# A nanobody against the UPF0102 protein KGQ79_01035

The target was KGQ79_01035, a UPF0102 family protein from Pseudomonadota; the sequence used may represent one domain of it. The site spanned a helix face, a neighbouring strand and the loop near the C-terminus. The binder was a 116-residue nanobody, numbered here sequentially along the chain rather than by an antibody scheme. Every structure and binding effect described was computed, not measured.

Target sequence: MANSAYPHIAPRGNPIAPARAGKAKRRQAETLGRRAEDEVAALLRGKGYRILAVRLKTGGGEIDIVAADRQCLVFVEVKARPSFSEAAYAVSARQQARLIQSASIALAQNESWARPDIRFDVALVTAGGIQFIENAICIN

Starting nanobody: QVQLVESGGGLVQPRGSLRLSCAASGFTSRIFSMSWYRQAPGKEREMVSTIYILDGGTNYSDSVKGRFTISRDNAKNTVYLHMNSLKPEDTAVYYCNALSSSGRPWGQGTQVTVSS

Predicted structure:
């Protein structure tokens, strides 16, 4: 006679130390960040963009996604957050400066990427989906 | 479309100084950064200096660091390259370039010649 009872999984041994829990949480966040970038890239491809680079390292910092169509070159900052809020969309002045510097270096090194228009977007990734904020960098 | 016009090039003696200007027009575009490049005869074009509009940050190539200073005048939408302690190897056509919402335009270039 087959046993159908579902075994109760008791906690194993010692509880996870704060350092181990923080390390596991950080690895999970990094994995989710990579998935978020790949999901945004796939969405951009579906919108007709060519993906020129993902997680591009420059001397001025890292660019999450570089994408283009015939008219526009887009630098995308990907933010993976549990929920929507005004803070979740925000890119600090320091982060904006780093992204612009990284883009300047990337274009100098890849002049064929130039397009008539250049844009900086934020892609916010939550459990509810992906939202784009076009032209998310404020320049006076 | 952003348009860039350089001026201020000329002939200067070694250890001399010169100031280049780059005036930007096309005010409906957002300018993210402005850069000076140079191209010496027989050589590839190279970055000299960049100023980032958002925070005023600057970057310099190693060959000019400590001798050249990039600055801008917000009221005139103009970027300057202050060149001090000039050397014969600084002889080149100097180009202004902008990273903008309307592309990455170049100026026409201005000749700088350093000779005795």
């Amino acid at each position: 006679m087959a046993n159908s009872a579902y075994p109760h999984i008791a906690p194993r041994g010692n509880p996870i130390a704060p350092a181990r829990a923080g390390k596991a949480k950080r690895r999970q966040a990094e994995t989710l960040g990579r998935r978020a970038e790949d999901e945004v890239a796939a969405l951009l491809r579906g919108k007709g963009y060519r993906i020129l680079a993902v997680r591009l390292k420059t001397g001025g910092g890292e660019i999450d996604i570089v994408a283009a169509d015939r008219q526009c070159l887009v630098f995308v900052e990907v933010k993976a957050r549990p929920s929507f809020s005004e803070a979740a969309y925000a890119v600090s002045a320091r982060q904006q400066a780093r992204l612009i510097q990284s883009a300047s270096i990337a274009l100098a090194q890849n002049e064929s990427w130039a397009r008539p228009d250049i844009r900086f977007d934020v892609a916010l990734v939550t459990a509810g989906g992906i939202q784009f904020i076009e032209n998310a960098i404020c320049i006076n | 479309q952003v348009q860039l016009v350089e001026s201020g090039g000329g002939l200067v003696q070694p250890r001399g100084s010169l100031r280049l200007s780059c005036a930007a027009s096309g005010f409906t575009s957002r300018i993210f950064s402005m850069s000076w490049y140079r191209q010496a005869p027989g050589k590839e074009r190279e970055m000299v200096s960049t100023i980032y509009i958002l925070d005023g940050g600057t970057n310099y190539s190693d060959s000019v660091k400590g001798r050249f200073t990039i600055s801008r005048d917000n009221a005139k939408n103009t970027v300057y390259l202050h060149m001090n302690s000039l050397k014969p190897e600084d002889t080149a056509v100097y180009y202004c370039n902008a990273l903008s919402s309307s592309g990455r335009p170049w100026g026409q270039g201005t000749q700088v010649t350093v000779s005795s």

In the starting model, Phe32 of CDR1 and Tyr52 and Leu54 of CDR2 covered the target surface around Ile100. CDR3 set Leu99 against the helix, while its Ser101 and Gly103 formed backbone hydrogen bonds with target Ile118 and Pro116. Each step edited the current lead, the best design up to that point, and was compared with it.

## CDR3 and the helix face

Step 1, Arg104Tyr in CDR3, was predicted to boost binding. The arginine had rested on target Leu107 and formed a salt bridge with Glu111. Tyrosine gave up that bridge, kept Leu107 and added Ala114, while binder Ser33 gained a hydrogen bond to target Ser104. A flat ring probably suited this small nonpolar patch better than a flexible charged chain, and an exposed salt bridge is often worth little. The variant became the current lead.

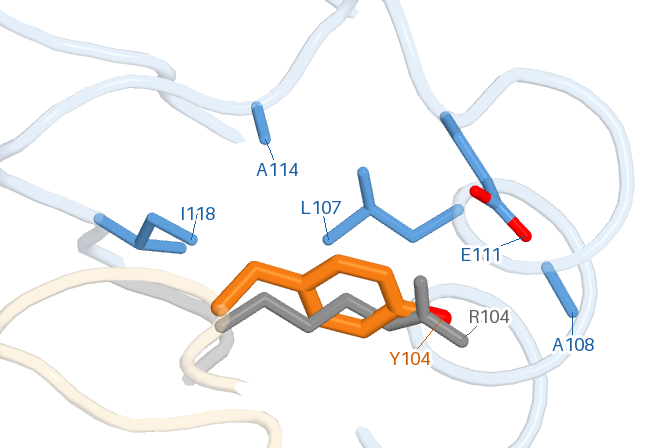
Arg104Tyr near target Leu107, Glu111 and Ala114, with the old side chain in gray, the new one in orange and target residues in blue. The close-ups each come from a single predicted structure, whose polar contacts are dashed; the text follows the consensus of the predictions, so the two can differ.

Step 2 paired Ser33Ala/Leu99Phe and made the nanobody more likely to bind, by the model. In CDR1, Ala33 could not keep the hydrogen bond to target Ser104 and only grazed it. In CDR3, Leu99 had touched target Ala103, Ser104 and Ile118; phenylalanine kept these and extended to Phe75, Leu107 and Phe120. Fuller packing of the hydrophobic pocket between helix and strands was the likely explanation, although the edits were not separated. Both were carried forward.

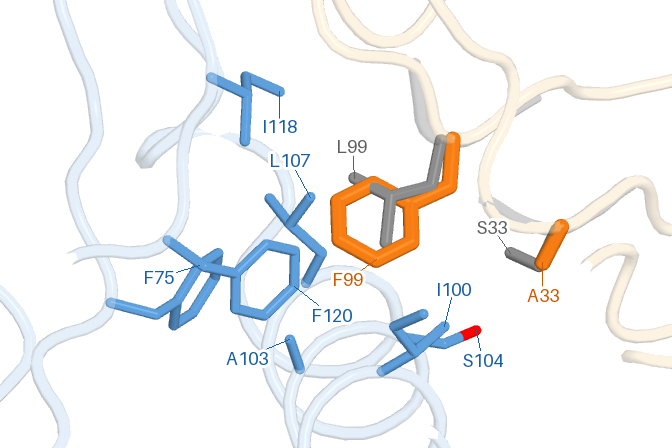
Leu99Phe and Ser33Ala with target Phe75, Ala103, Ser104, Leu107, Ile118 and Phe120.

## CDR1, CDR2 and the surface around target Ile139

Step 3 introduced Ser29Gly/Asp55Ile, and predicted binding diminished sharply. Ser29 in CDR1 had only brushed target Asn140, and glycine made no lasting contact. In CDR2, Asp55 had made marginal contact with target Ala97, whereas isoleucine settled on Gln96, Ala97 and Ile100. Its binder neighbour Leu54, however, lost Gln96 and Ala97. The isoleucine may have displaced an existing contact more than it added one, or the glycine may have loosened CDR1. Neither edit was kept.

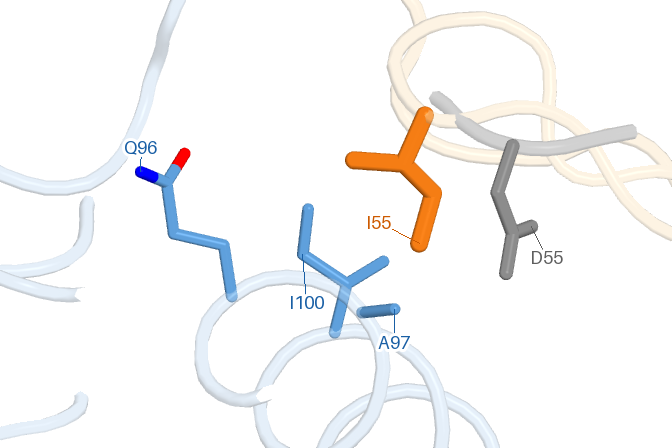
Asp55Ile beside target Gln96, Ala97 and Ile100.

With Arg30Ser/Ile53Phe/Ser102Arg in step 4, one edit in each CDR, the model judged binding more likely. Arg30 had lain loosely along target Cys138 to Asn140, and the shorter serine hydrogen-bonded to the backbone of Ile139. Ile53 had had no stable partner, but phenylalanine reached that same Ile139. Ser102 had skimmed target Pro116, while arginine formed a salt bridge with Asp117 on the strand.

Binder Phe32 and Leu54 also picked up packing on target Ile139, and Tyr52 on Ile100. Enclosing a hydrophobic side chain and pairing an acidic one were both plausible gains, but no single edit could be credited. The triple variant became the current lead.

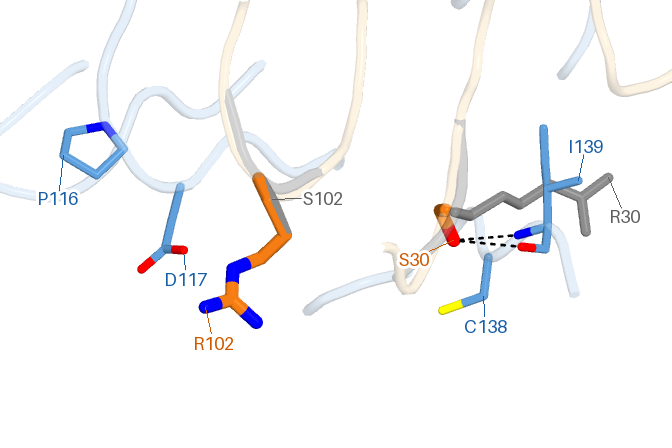
Arg30Ser and Ser102Arg with target Pro116, Asp117, Cys138 and Ile139.

Phe32Tyr in CDR1, step 5, left predicted binding essentially unchanged. The ring still lay on target Ile100, Phe120 and Ile139, and the added hydroxyl bonded to the backbone of Ile118. That bond may only have repaid the cost of taking a polar group out of water. The current lead kept Phe32.

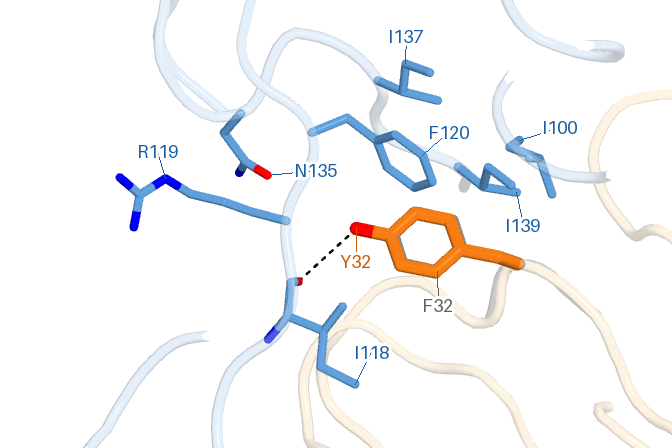
Phe32Tyr among target Ile100, Ile118, Phe120 and Ile139.

## CDR3 along the strand, and neighbouring contacts

Step 6 tried Tyr104His, which was predicted to diminish binding. Histidine held on to target Leu107 but no longer touched Ala114. Elsewhere in the binder, Phe99 gained contact with target Ile100 and Ser30 lost its bond to Ile139. The smaller, more polar ring seemed to cover the patch less well, consistent with step 1, where arginine had also missed Ala114. Tyr104 stayed.

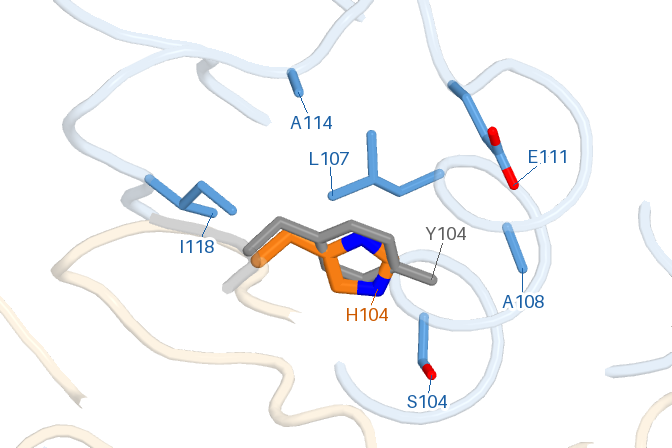
Tyr104His near target Leu107, Glu111 and Ala114.

In step 7, Gly103Gln left the nanobody far less likely to bind, by the model. The glycine had joined the CDR3 backbone to that of target Pro116 through a hydrogen bond. With glutamine the complex could not be placed reliably, so there were no new contacts to read. Glycine allows close approach and unusual backbone angles, either of which might have been needed here. The edit was dropped.

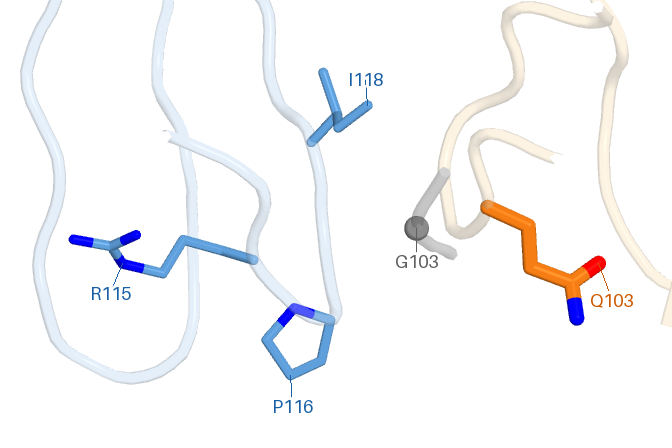
Gly103Gln beside target Arg115, Pro116 and Ile118.

Gly103Glu followed in step 8, with a large predicted loss of binding. Again no trustworthy arrangement replaced the one in which glycine bonded to target Pro116. An acidic side chain might have been expected to suit nearby target Arg115, but it failed as neutral glutamine had, suggesting a problem of space or backbone shape rather than charge. Gly103 remained.

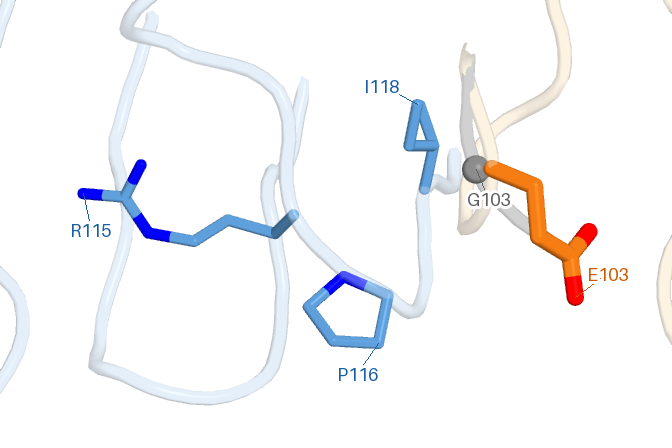
Gly103Glu, laid onto the earlier design's pose, with target Arg115, Pro116 and Ile118.

Step 9 combined Ile31Ser/Leu54Trp/Tyr104Lys and was predicted to diminish binding severely. In the current lead, Ile31 of CDR1 lightly touched target Ile139, Leu54 of CDR2 fitted against Gln96, Ala97, Ile100 and Ile139, and Tyr104 covered Leu107 and Ala114. The variant's position on the target was too uncertain to interpret. Tryptophan may have been too bulky for the leucine's space, and lysine removed a useful ring, but the cause could not be assigned. All three edits were discarded.

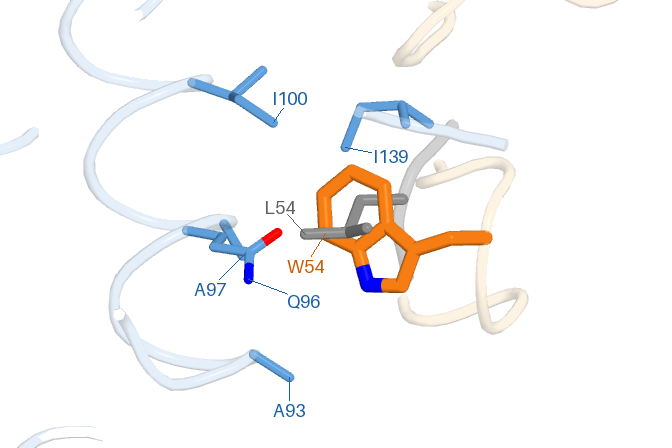
Leu54Trp with target Ala93, Gln96, Ala97, Ile100 and Ile139.

## Across the helix and its borders

Step 10, Tyr52Ile in CDR2, lowered the modelled likelihood of binding. Isoleucine kept the tyrosine's contacts with target Ile100 and Gln101 and added Ala97. Binder Tyr37, Asn59 and Phe99 gained contacts along the helix too, but Leu54 lost Ala97 and Ile139, and Ser30 lost its backbone bond. The nanobody appeared to have shifted, loosening its hold on target Ile139, perhaps because the branched side chain could not support it as tyrosine did. The edit was not adopted.

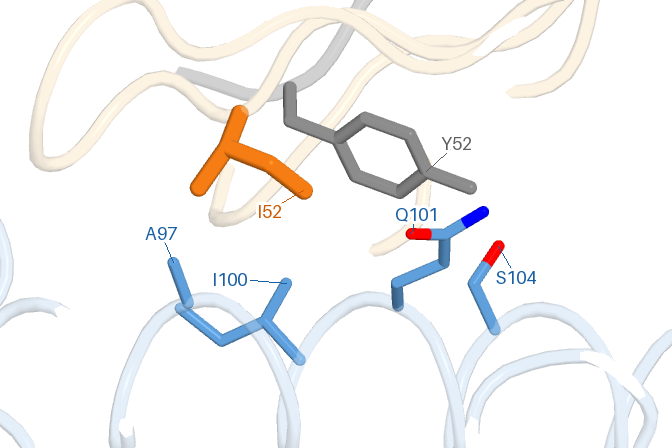
Tyr52Ile against target Ala97, Ile100, Gln101 and Ser104.

Gly103Ser, the CDR3 edit of step 11, was predicted to diminish binding greatly. Serine only skirted target Pro116 and Ile118, and the backbone hydrogen bond was gone. Binder Phe99 traded target Leu107 for Ile100 and Tyr37 reached Ala108, while Leu54 slipped off Ala97 and Ile100. That even a small side chain disturbed such distant contacts supported the idea that glycine let CDR3 seat against the strand. The current lead stood.

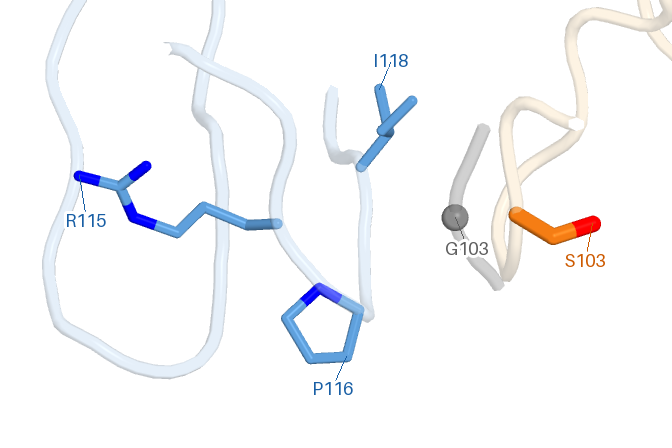
Gly103Ser next to target Arg115, Pro116 and Ile118.

After Ser30Thr in step 12, the nanobody was about as likely to bind as before, by the model. Serine had hydrogen-bonded to the backbone of target Ile139, and threonine, with its extra methyl group, packed against that residue instead. This CDR1 position apparently accepted either kind of contact. Ser30 was retained.

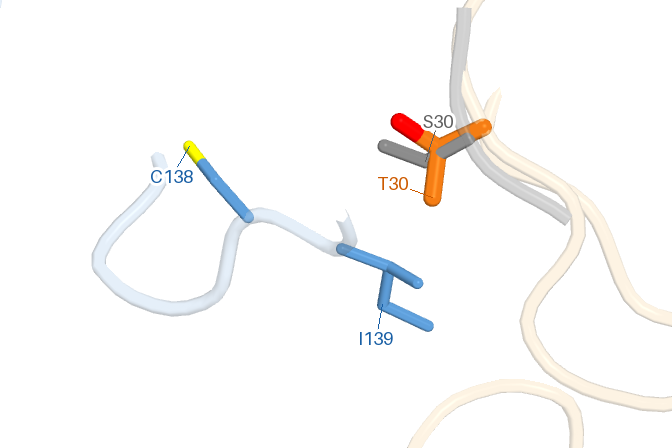
Ser30Thr beside target Cys138 and Ile139.

Step 13 made Phe99Ile in CDR3, and predicted binding fell steeply. Isoleucine touched only target Ala103 and Ser104, giving up Phe75, Leu107, Ile118 and Phe120. Binder Tyr37 gained contacts with the helix and Phe32 with target Ile137, but Ser30, Leu54 and Tyr104 each lost an interaction. Hydrophobicity alone seemed insufficient: like the original leucine, isoleucine fell short of the pocket's aromatic residues. This single edit supported a central role for Phe99, which stayed.

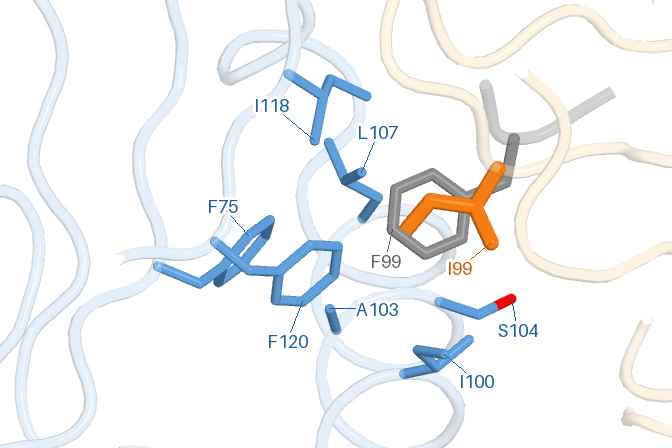
Phe99Ile with target Phe75, Ala103, Ser104, Leu107, Ile118 and Phe120.

For Tyr52Phe/Gly103Val in step 14, the model found binding much less likely. Phe52 preserved the tyrosine's packing on target Ile100 and Gln101 and added Ala97, whereas Val103 lost the backbone bond to Pro116. Binder Tyr37, Asn59 and Phe99 made new helix contacts, but Phe99 left target Phe75 and Leu54 left Ala97 and Ile100. Given the other substitutions of Gly103, valine was the likelier cause, and the effect of removing the tyrosine hydroxyl remained unknown. Neither edit was carried forward.

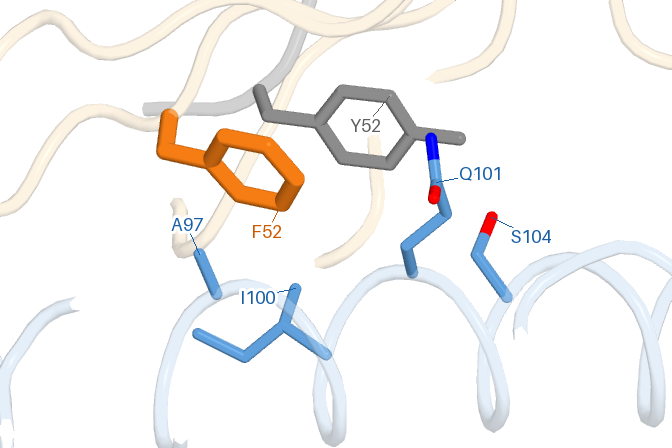
Tyr52Phe facing target Ala97, Ile100, Gln101 and Ser104.

Step 15 changed two adjacent CDR2 residues, Tyr52Arg/Phe53Leu, and was predicted to diminish binding by a wide margin. Arg52 lay on target Ala97 and Ile100 but lost Gln101, and Leu53 did not maintain the phenylalanine's contact with Ile139. Binder Tyr37, Asn59 and Phe99 again gained helix contacts, while the Ser30 hydrogen bond, Leu54's contact with Ala97 and the Arg102 salt bridge disappeared. Losing both rings may have unsettled the whole interface, though their shares could not be separated. The pair was rejected.

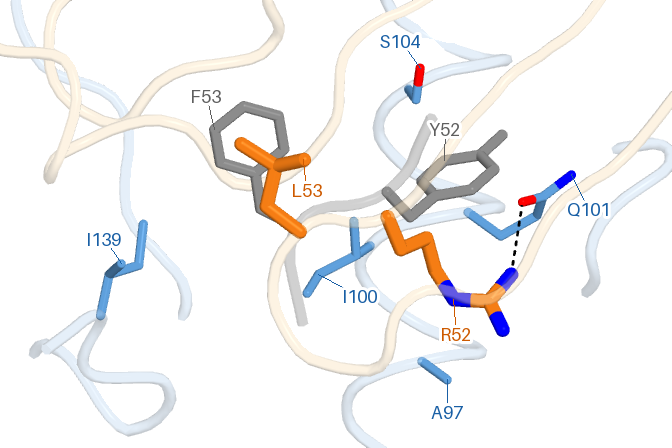
Tyr52Arg and Phe53Leu with target Ala97, Ile100, Gln101 and Ile139.

## The interface as a whole

The best design was the one from step 4, carrying Arg30Ser/Ser33Ala/Ile53Phe/Leu99Phe/Ser102Arg/Arg104Tyr. By the model it was far more likely to bind than the starting nanobody, and its interface was predicted with confidence.

Final nanobody: QVQLVESGGGLVQPRGSLRLSCAASGFTSSIFAMSWYRQAPGKEREMVSTIYFLDGGTNYSDSVKGRFTISRDNAKNTVYLHMNSLKPEDTAVYYCNAFSSRGYPWGQGTQVTVSS

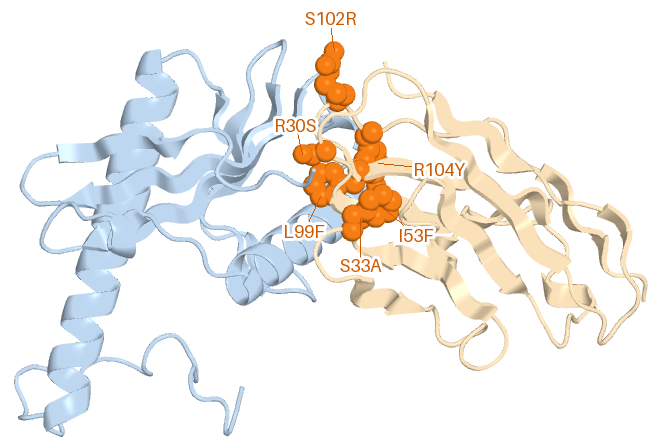
The whole final complex, with the target in pale blue, the binder in pale orange and the side chains that differ from the start as orange spheres.

The predictions favored a CDR3 with phenylalanine at 99 to fill the pocket reaching target Phe75 and Phe120, and tyrosine at 104 to span Leu107 and Ala114. Between them, binder Ser101 and Gly103 paired with the target backbone, and every variant that replaced the glycine fared much worse. Binder Arg102 offered a positive charge to target Asp117, though it was never tested alone.

Around target Ile100 and Ile139, the favored arrangement was a ring at binder position 32, either phenylalanine or tyrosine, together with Tyr52, Phe53 and Leu54; the evidence for the last two came only from combined edits. Serine or threonine served at position 30. The predictions argued against any side chain tried at 103, against smaller residues at 52, 99 or 104, and against new contacts gained at the expense of established ones.